# A nanobody interface with a Chromobacterium protease

The target was membrane-associated Zn-dependent protease 1 from Chromobacterium, possibly a single domain of it.

Target sequence: MAEAKPHLLFHMGVGANGQFAVKGTIQNQGDRPVDHGYVVVSMRDKGCRSIGDQLQTFGNVMPGQKLPFEVPVDGKLFSYRLSAFKAFDDMGYELPATDDTLKIIQAREKEDRAVCRKERGRTSE

Starting nanobody, numbered sequentially along the chain: EVQLVESGGGLVQPGGSLRLSCAASGFTFSSYYMSWVRQAPGKGLEWIGRISTGGSTDYNPSLQSLVTISRDNSKNTLYLQMNSLRAEDTATYYCARNSKYMYLGLDYWGQGTTVTVSS

All structures and effects on binding were predicted by computer, and none was measured.

## The CDR3 and CDR1 loops

The first round made the swap L106W in the binder's CDR3, where leucine lay against target M12 and shared a backbone hydrogen bond with target G13. Computed binding went down, and leucine stayed. The variant could not be placed reliably, so crowding by the larger indole ring was only a possible cause.

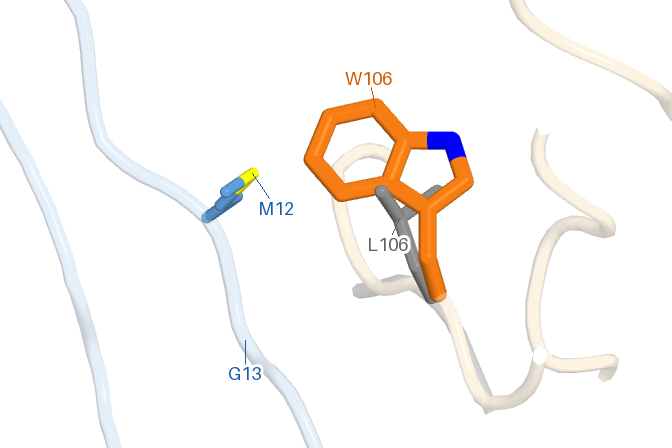
L106W beside target M12 and G13, with the old side chain gray, the new one orange and target residues blue. Dashes in these pictures mark polar contacts in a single prediction; the text goes by what most predictions agree on, which may be fewer bonds.

Y33W changed a CDR1 tyrosine that touched and hydrogen-bonded to target E111. The modelled interaction got stronger, and this design became the baseline for the following swaps. Tryptophan kept both E111 contacts and also lay against target R108, while an unfavorable approach between that arginine and binder R50 disappeared. A broad indole probably offered the arginine a better surface.

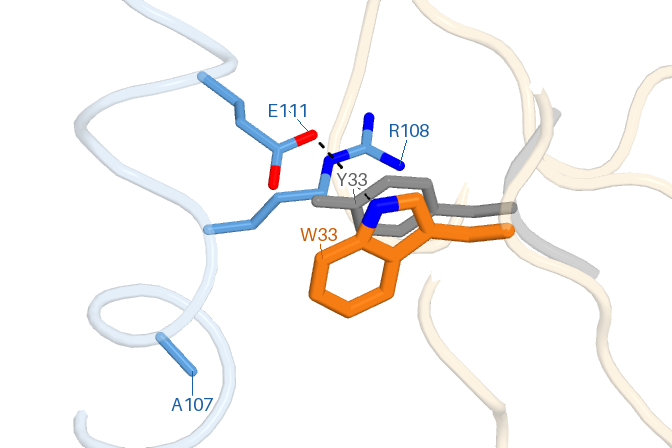
Y33W near target A107, R108 and E111.

In CDR3, M102F replaced a methionine that ran along target L77, F78, S79 and Y80. Computed binding fell sharply, and the swap was dropped. No dependable structure emerged, though a rigid ring may have been unable to follow the surface as the flexible methionine had.

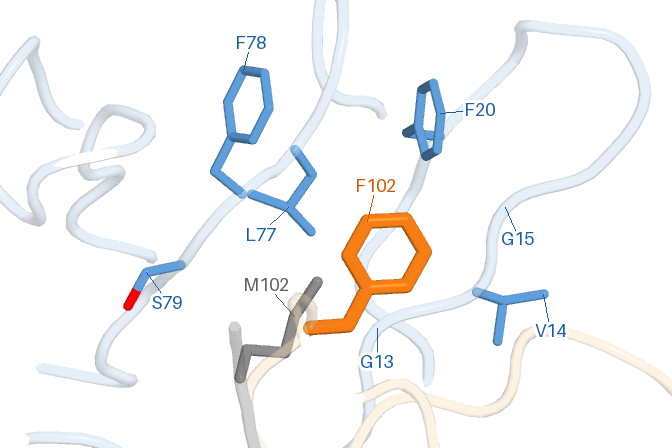
M102F with target F20, L77, F78 and S79.

Y101K altered the neighboring binder tyrosine, which rested on target K46, V115 and E119. It underperformed badly in silico and was discarded. Its binding geometry was uncertain. Lysine could in principle pair with E119, but losing the ring and bringing a positive charge near K46 may have mattered more.

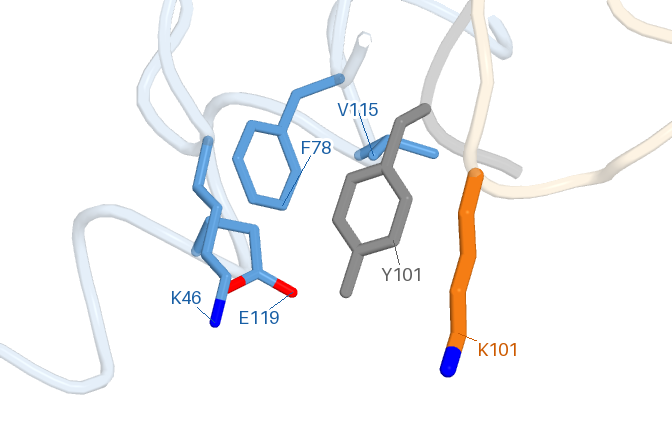
Y101K among target K46, F78, V115 and E119.

S99T added a methyl group to a CDR3 serine whose backbone hydrogen-bonded to target R108. Predicted affinity hardly moved, and the baseline kept serine. Threonine made the same bond, as might be expected of a main-chain contact.

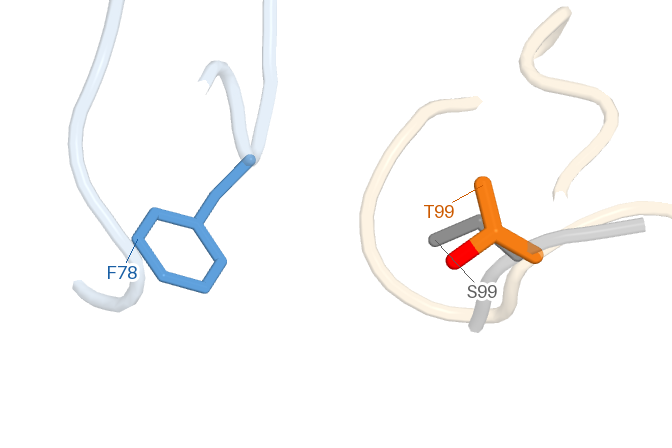
S99T shown with target F78.

## CDR3 between the target's helices and strands

The swap Y103T shortened a binder side chain that leaned on I105, in a target helix. Computed binding went up, and threonine was carried forward. It still touched I105 and added a hydrogen bond to target D112, while binder L104 and L106 gained contacts with target H11 and M12, respectively. The short side chain apparently put a hydroxyl within reach of the carboxylate and may have let the loop settle.

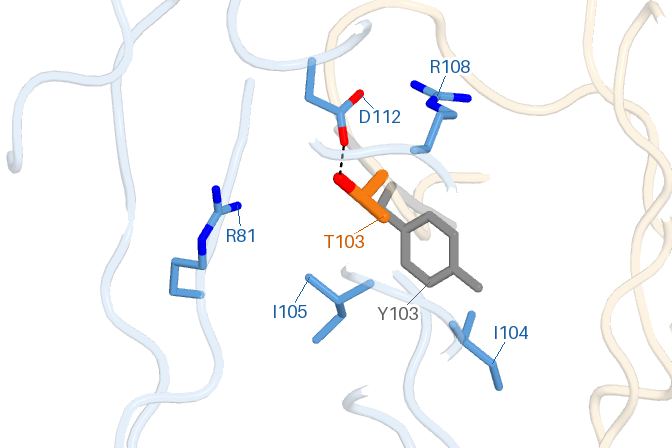
Y103T with target I104, I105, R108 and D112.

Next came L104E, at a binder leucine that touched target H11 and paired its backbone with target G13. The modelled interaction weakened, so leucine remained. Glutamate kept those contacts and reached target M12 and Y80, but the backbone of binder M102 lost its hydrogen bond to target R108. Burying a charge among largely nonpolar neighbors probably cost more than the added contact returned.

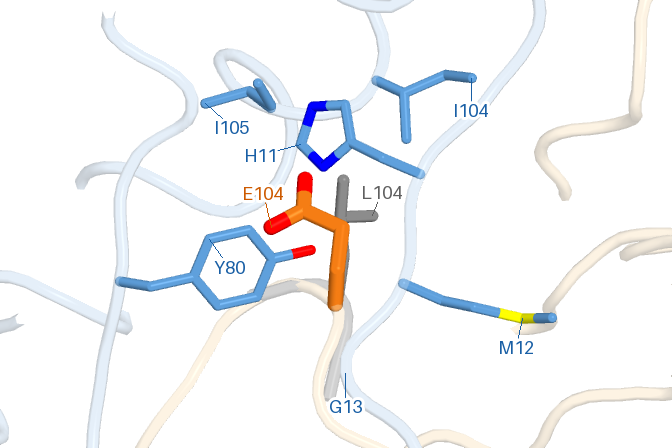
L104E beside target H11, M12, G13 and Y80.

Y101N put a small amide in place of the binder ring spanning target K46, V115 and E119. Predicted affinity dropped steeply, leaving the baseline unchanged. Asparagine touched only target F78 and seemed too short to bridge the original partners.

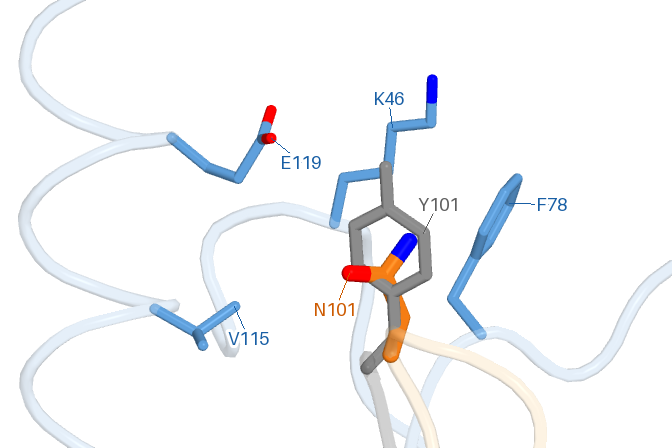
Y101N with target K46, F78, V115 and E119.

L104F enlarged the binder leucine next to target H11 and G13. This variant underperformed in silico and was set aside. Phenylalanine preserved both contacts and added target M12, Y80, T101, I104 and I105. The contacts did not explain the loss, although the ring may have fitted too tightly.

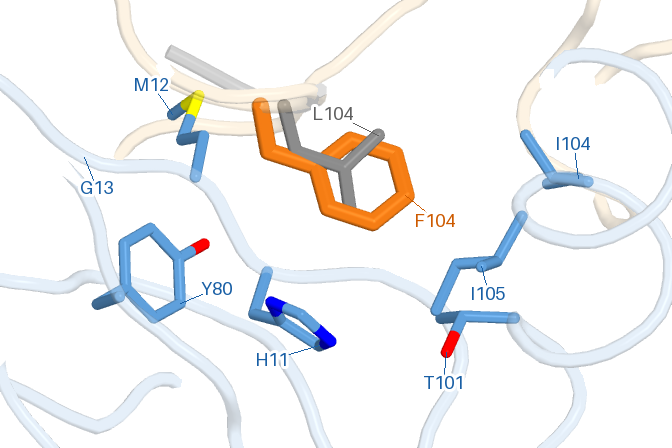
L104F amid target H11, M12, Y80, T101, I104 and I105.

## Aromatic residues facing the helices

W33Y restored the original CDR1 residue, where tryptophan lay on target R108 and hydrogen-bonded to E111. Computed binding went down, and tryptophan was retained. Tyrosine engaged both partners, but binder R50 again approached the like-charged R108 and lost contact with target I104. As in the earlier round at this position, the indole seemed to support a better local arrangement.

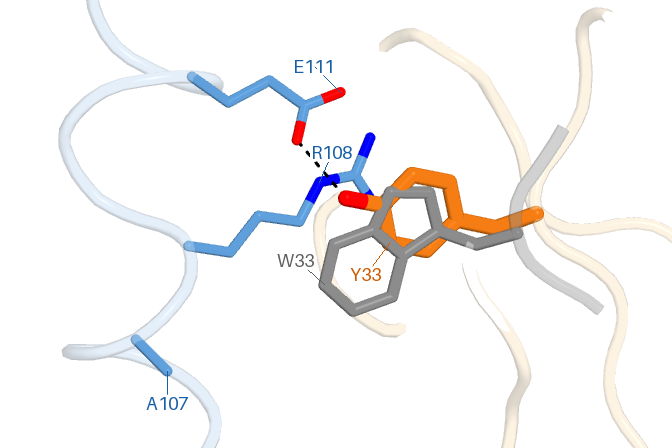
W33Y next to target A107, R108 and E111.

With Y101T, a small branched residue replaced the CDR3 tyrosine lying against target K46, V115 and E119. The swap was expected to reduce affinity and was not kept. Threonine formed a hydrogen bond to the backbone of target F78, which presumably made up for only part of the lost packing.

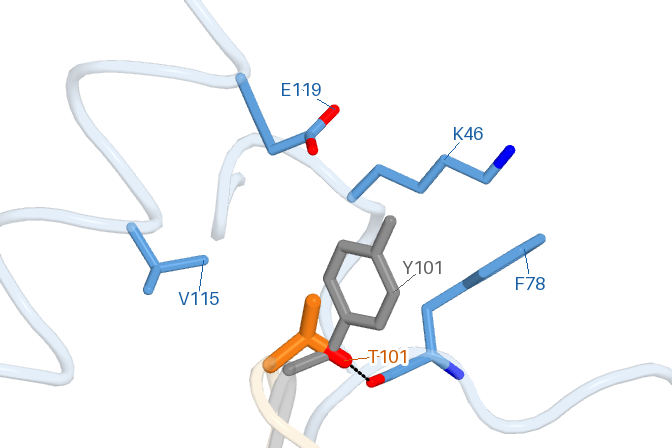
Y101T near target K46, F78, V115 and E119.

Y101H offered a different ring to the tyrosine's same target partners, K46, V115 and E119. The modelled interaction became much weaker, and tyrosine stayed. Histidine held only E119, suggesting that aromatic character was insufficient without tyrosine's length and surface.

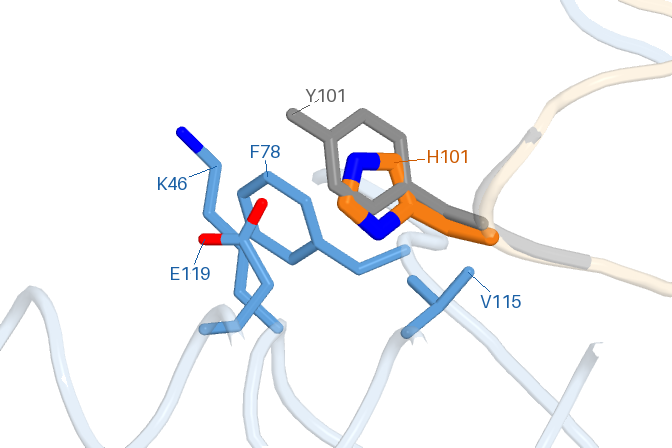
Y101H alongside target K46, F78, V115 and E119.

## CDR3 around target G13 and F78

G105L introduced a side chain where a binder glycine only grazed target G13. It outperformed the baseline in silico and was adopted. Leucine nestled against target G13, F20, L77 and F78, probably covering a hydrophobic patch that glycine had left open. Elsewhere, binder D58 gained a salt bridge to target R108, although binder R50 neared that arginine again and W33 lost its hydrogen bond to target E111.

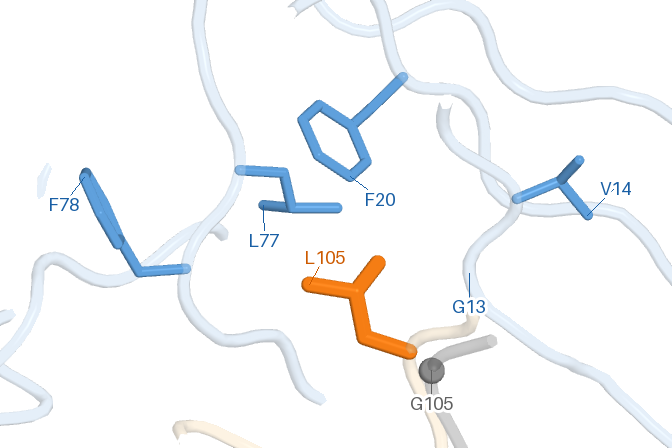
G105L with target G13, V14, F20, L77 and F78.

L104M exchanged the adjacent binder leucine, which now touched target Y80 and still paired with the backbone of G13. Computed binding was essentially unchanged, and leucine was kept. Methionine preserved the backbone bond while shifting its side-chain contacts to target M12 and I105. One medium-sized nonpolar residue apparently served as well as the other.

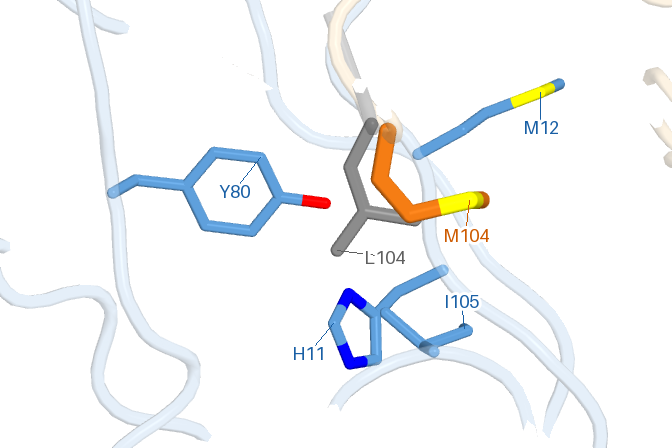
L104M among target H11, M12, Y80 and I105.

Y101G removed the binder side chain that, in this baseline, contacted target K46, F78 and E119. Computed binding fell a long way, and the swap was rejected. Glycine merely brushed target F78 and V115, and the salt bridge from binder D58 to target R108 vanished. Lost packing and a looser loop were both plausible causes.

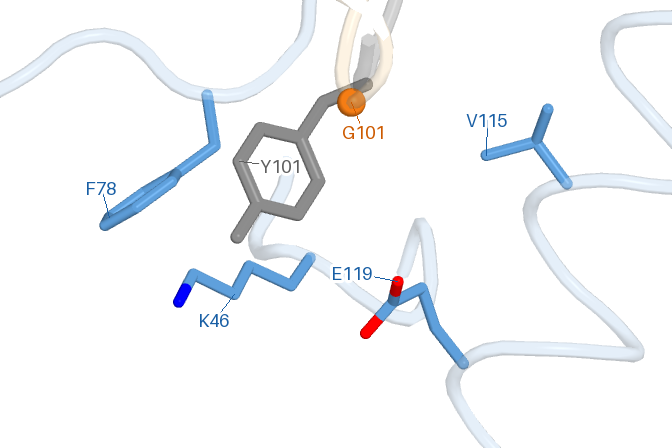
Y101G shown with target K46, F78, V115 and E119.

M102L introduced a branch where the binder's methionine lay along target S79 and Y80. The modelled interaction got weaker, so methionine remained. Leucine touched the same pair, but binder D58 packed less closely on target R108 and binder P61 left target I104. Its shape may have nudged the nanobody's position.

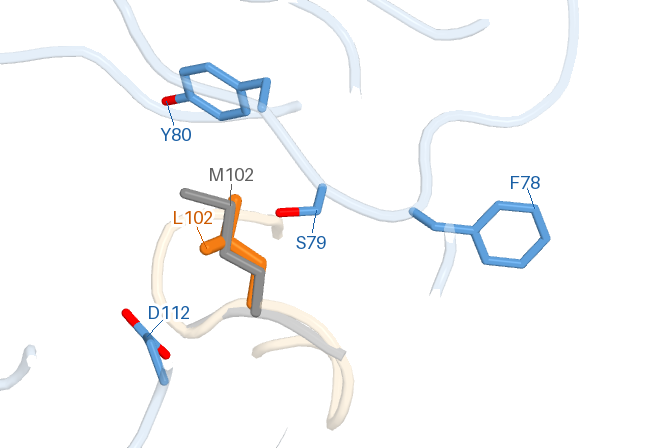
M102L beside target F78, S79, Y80 and D112.

M102I placed the branch nearer the backbone, again replacing the methionine on target S79 and Y80. It was expected to reduce affinity greatly and was discarded. Isoleucine kept both neighbors, yet binder D58 lost its salt bridge to target R108. The local contacts did not account for so large a drop, but all three replacements were consistent with a need for a slender, flexible chain.

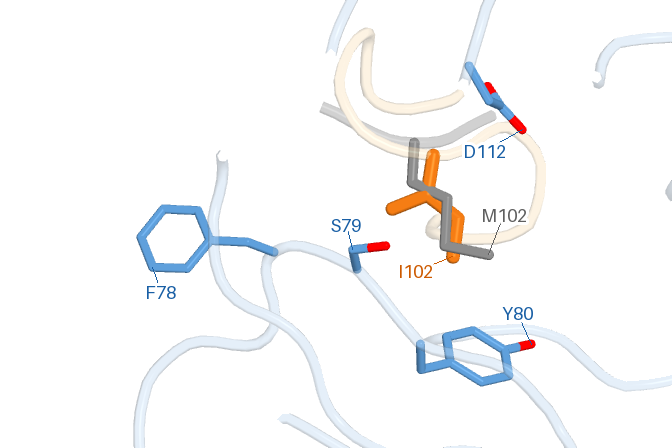
M102I near target F78, S79, Y80 and D112.

D107Y changed a CDR3 aspartate that made only glancing contact with target G15. Predicted affinity stayed about level, and aspartate was retained. Tyrosine reached target V14, G15, F20 and K76 and hydrogen-bonded to the backbone of L77. Losses elsewhere, including the bond from binder T103 to target D112, may have offset these gains.

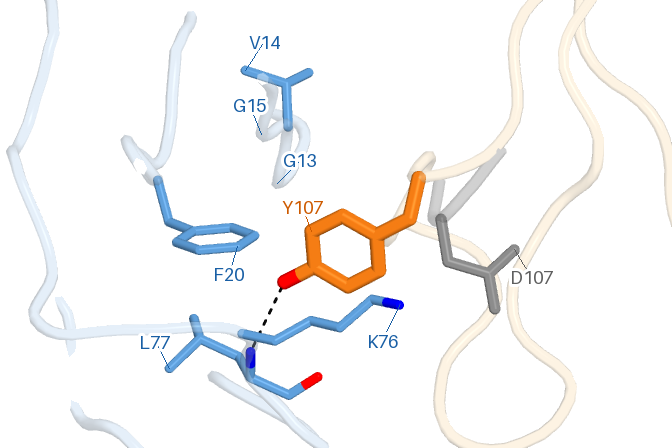
D107Y with target V14, G15, F20, K76 and L77.

## The whole interface

The best design was Y33W+Y103T+G105L. It far outperformed the starting nanobody in silico, and its interface was predicted with confidence.

Final sequence: EVQLVESGGGLVQPGGSLRLSCAASGFTFSSYWMSWVRQAPGKGLEWIGRISTGGSTDYNPSLQSLVTISRDNSKNTLYLQMNSLRAEDTATYYCARNSKYMTLLLDYWGQGTTVTVSS

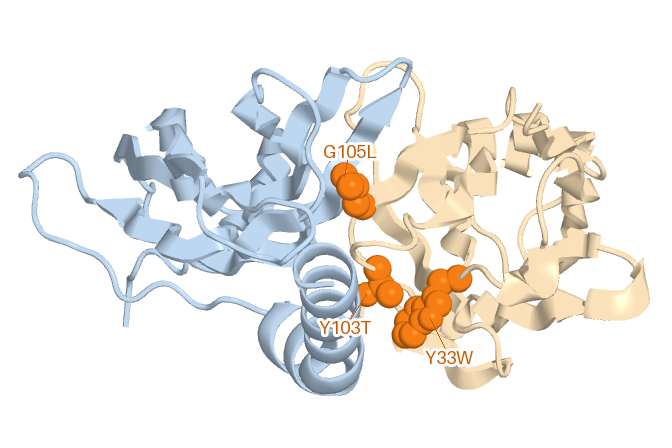
The final complex, with the target pale blue, the binder pale orange and the side chains of Y33W+Y103T+G105L as orange spheres.

The predictions favored a binder whose CDR3 carried much of the interface. They called for tyrosine at 101 to span target K46, F78 and E119, and unbranched methionine at 102 along target S79 and Y80. They preferred threonine's short hydroxyl at 103 for target D112, leucine or methionine at 104, and leucine at 105 for the hydrophobic patch of target F20, L77 and F78. Binder L104 and L106 supplied backbone hydrogen bonds to the target strand at G13.

Outside that loop, tryptophan was favored at binder position 33, against target R108. In the final model, binder S56 and D58 also engaged that arginine, while framework V37, L45, W47 and W109 together covered target F10, M12 and V14, though no round tested these binder residues.

The predictions argued against small or positively charged residues at binder 101, branching or a ring at 102, an acidic or aromatic residue at 104, and tryptophan at 106. Extra contacts alone did not reliably raise computed binding, which seemed to depend on matching each side chain's size, shape and polarity to its site.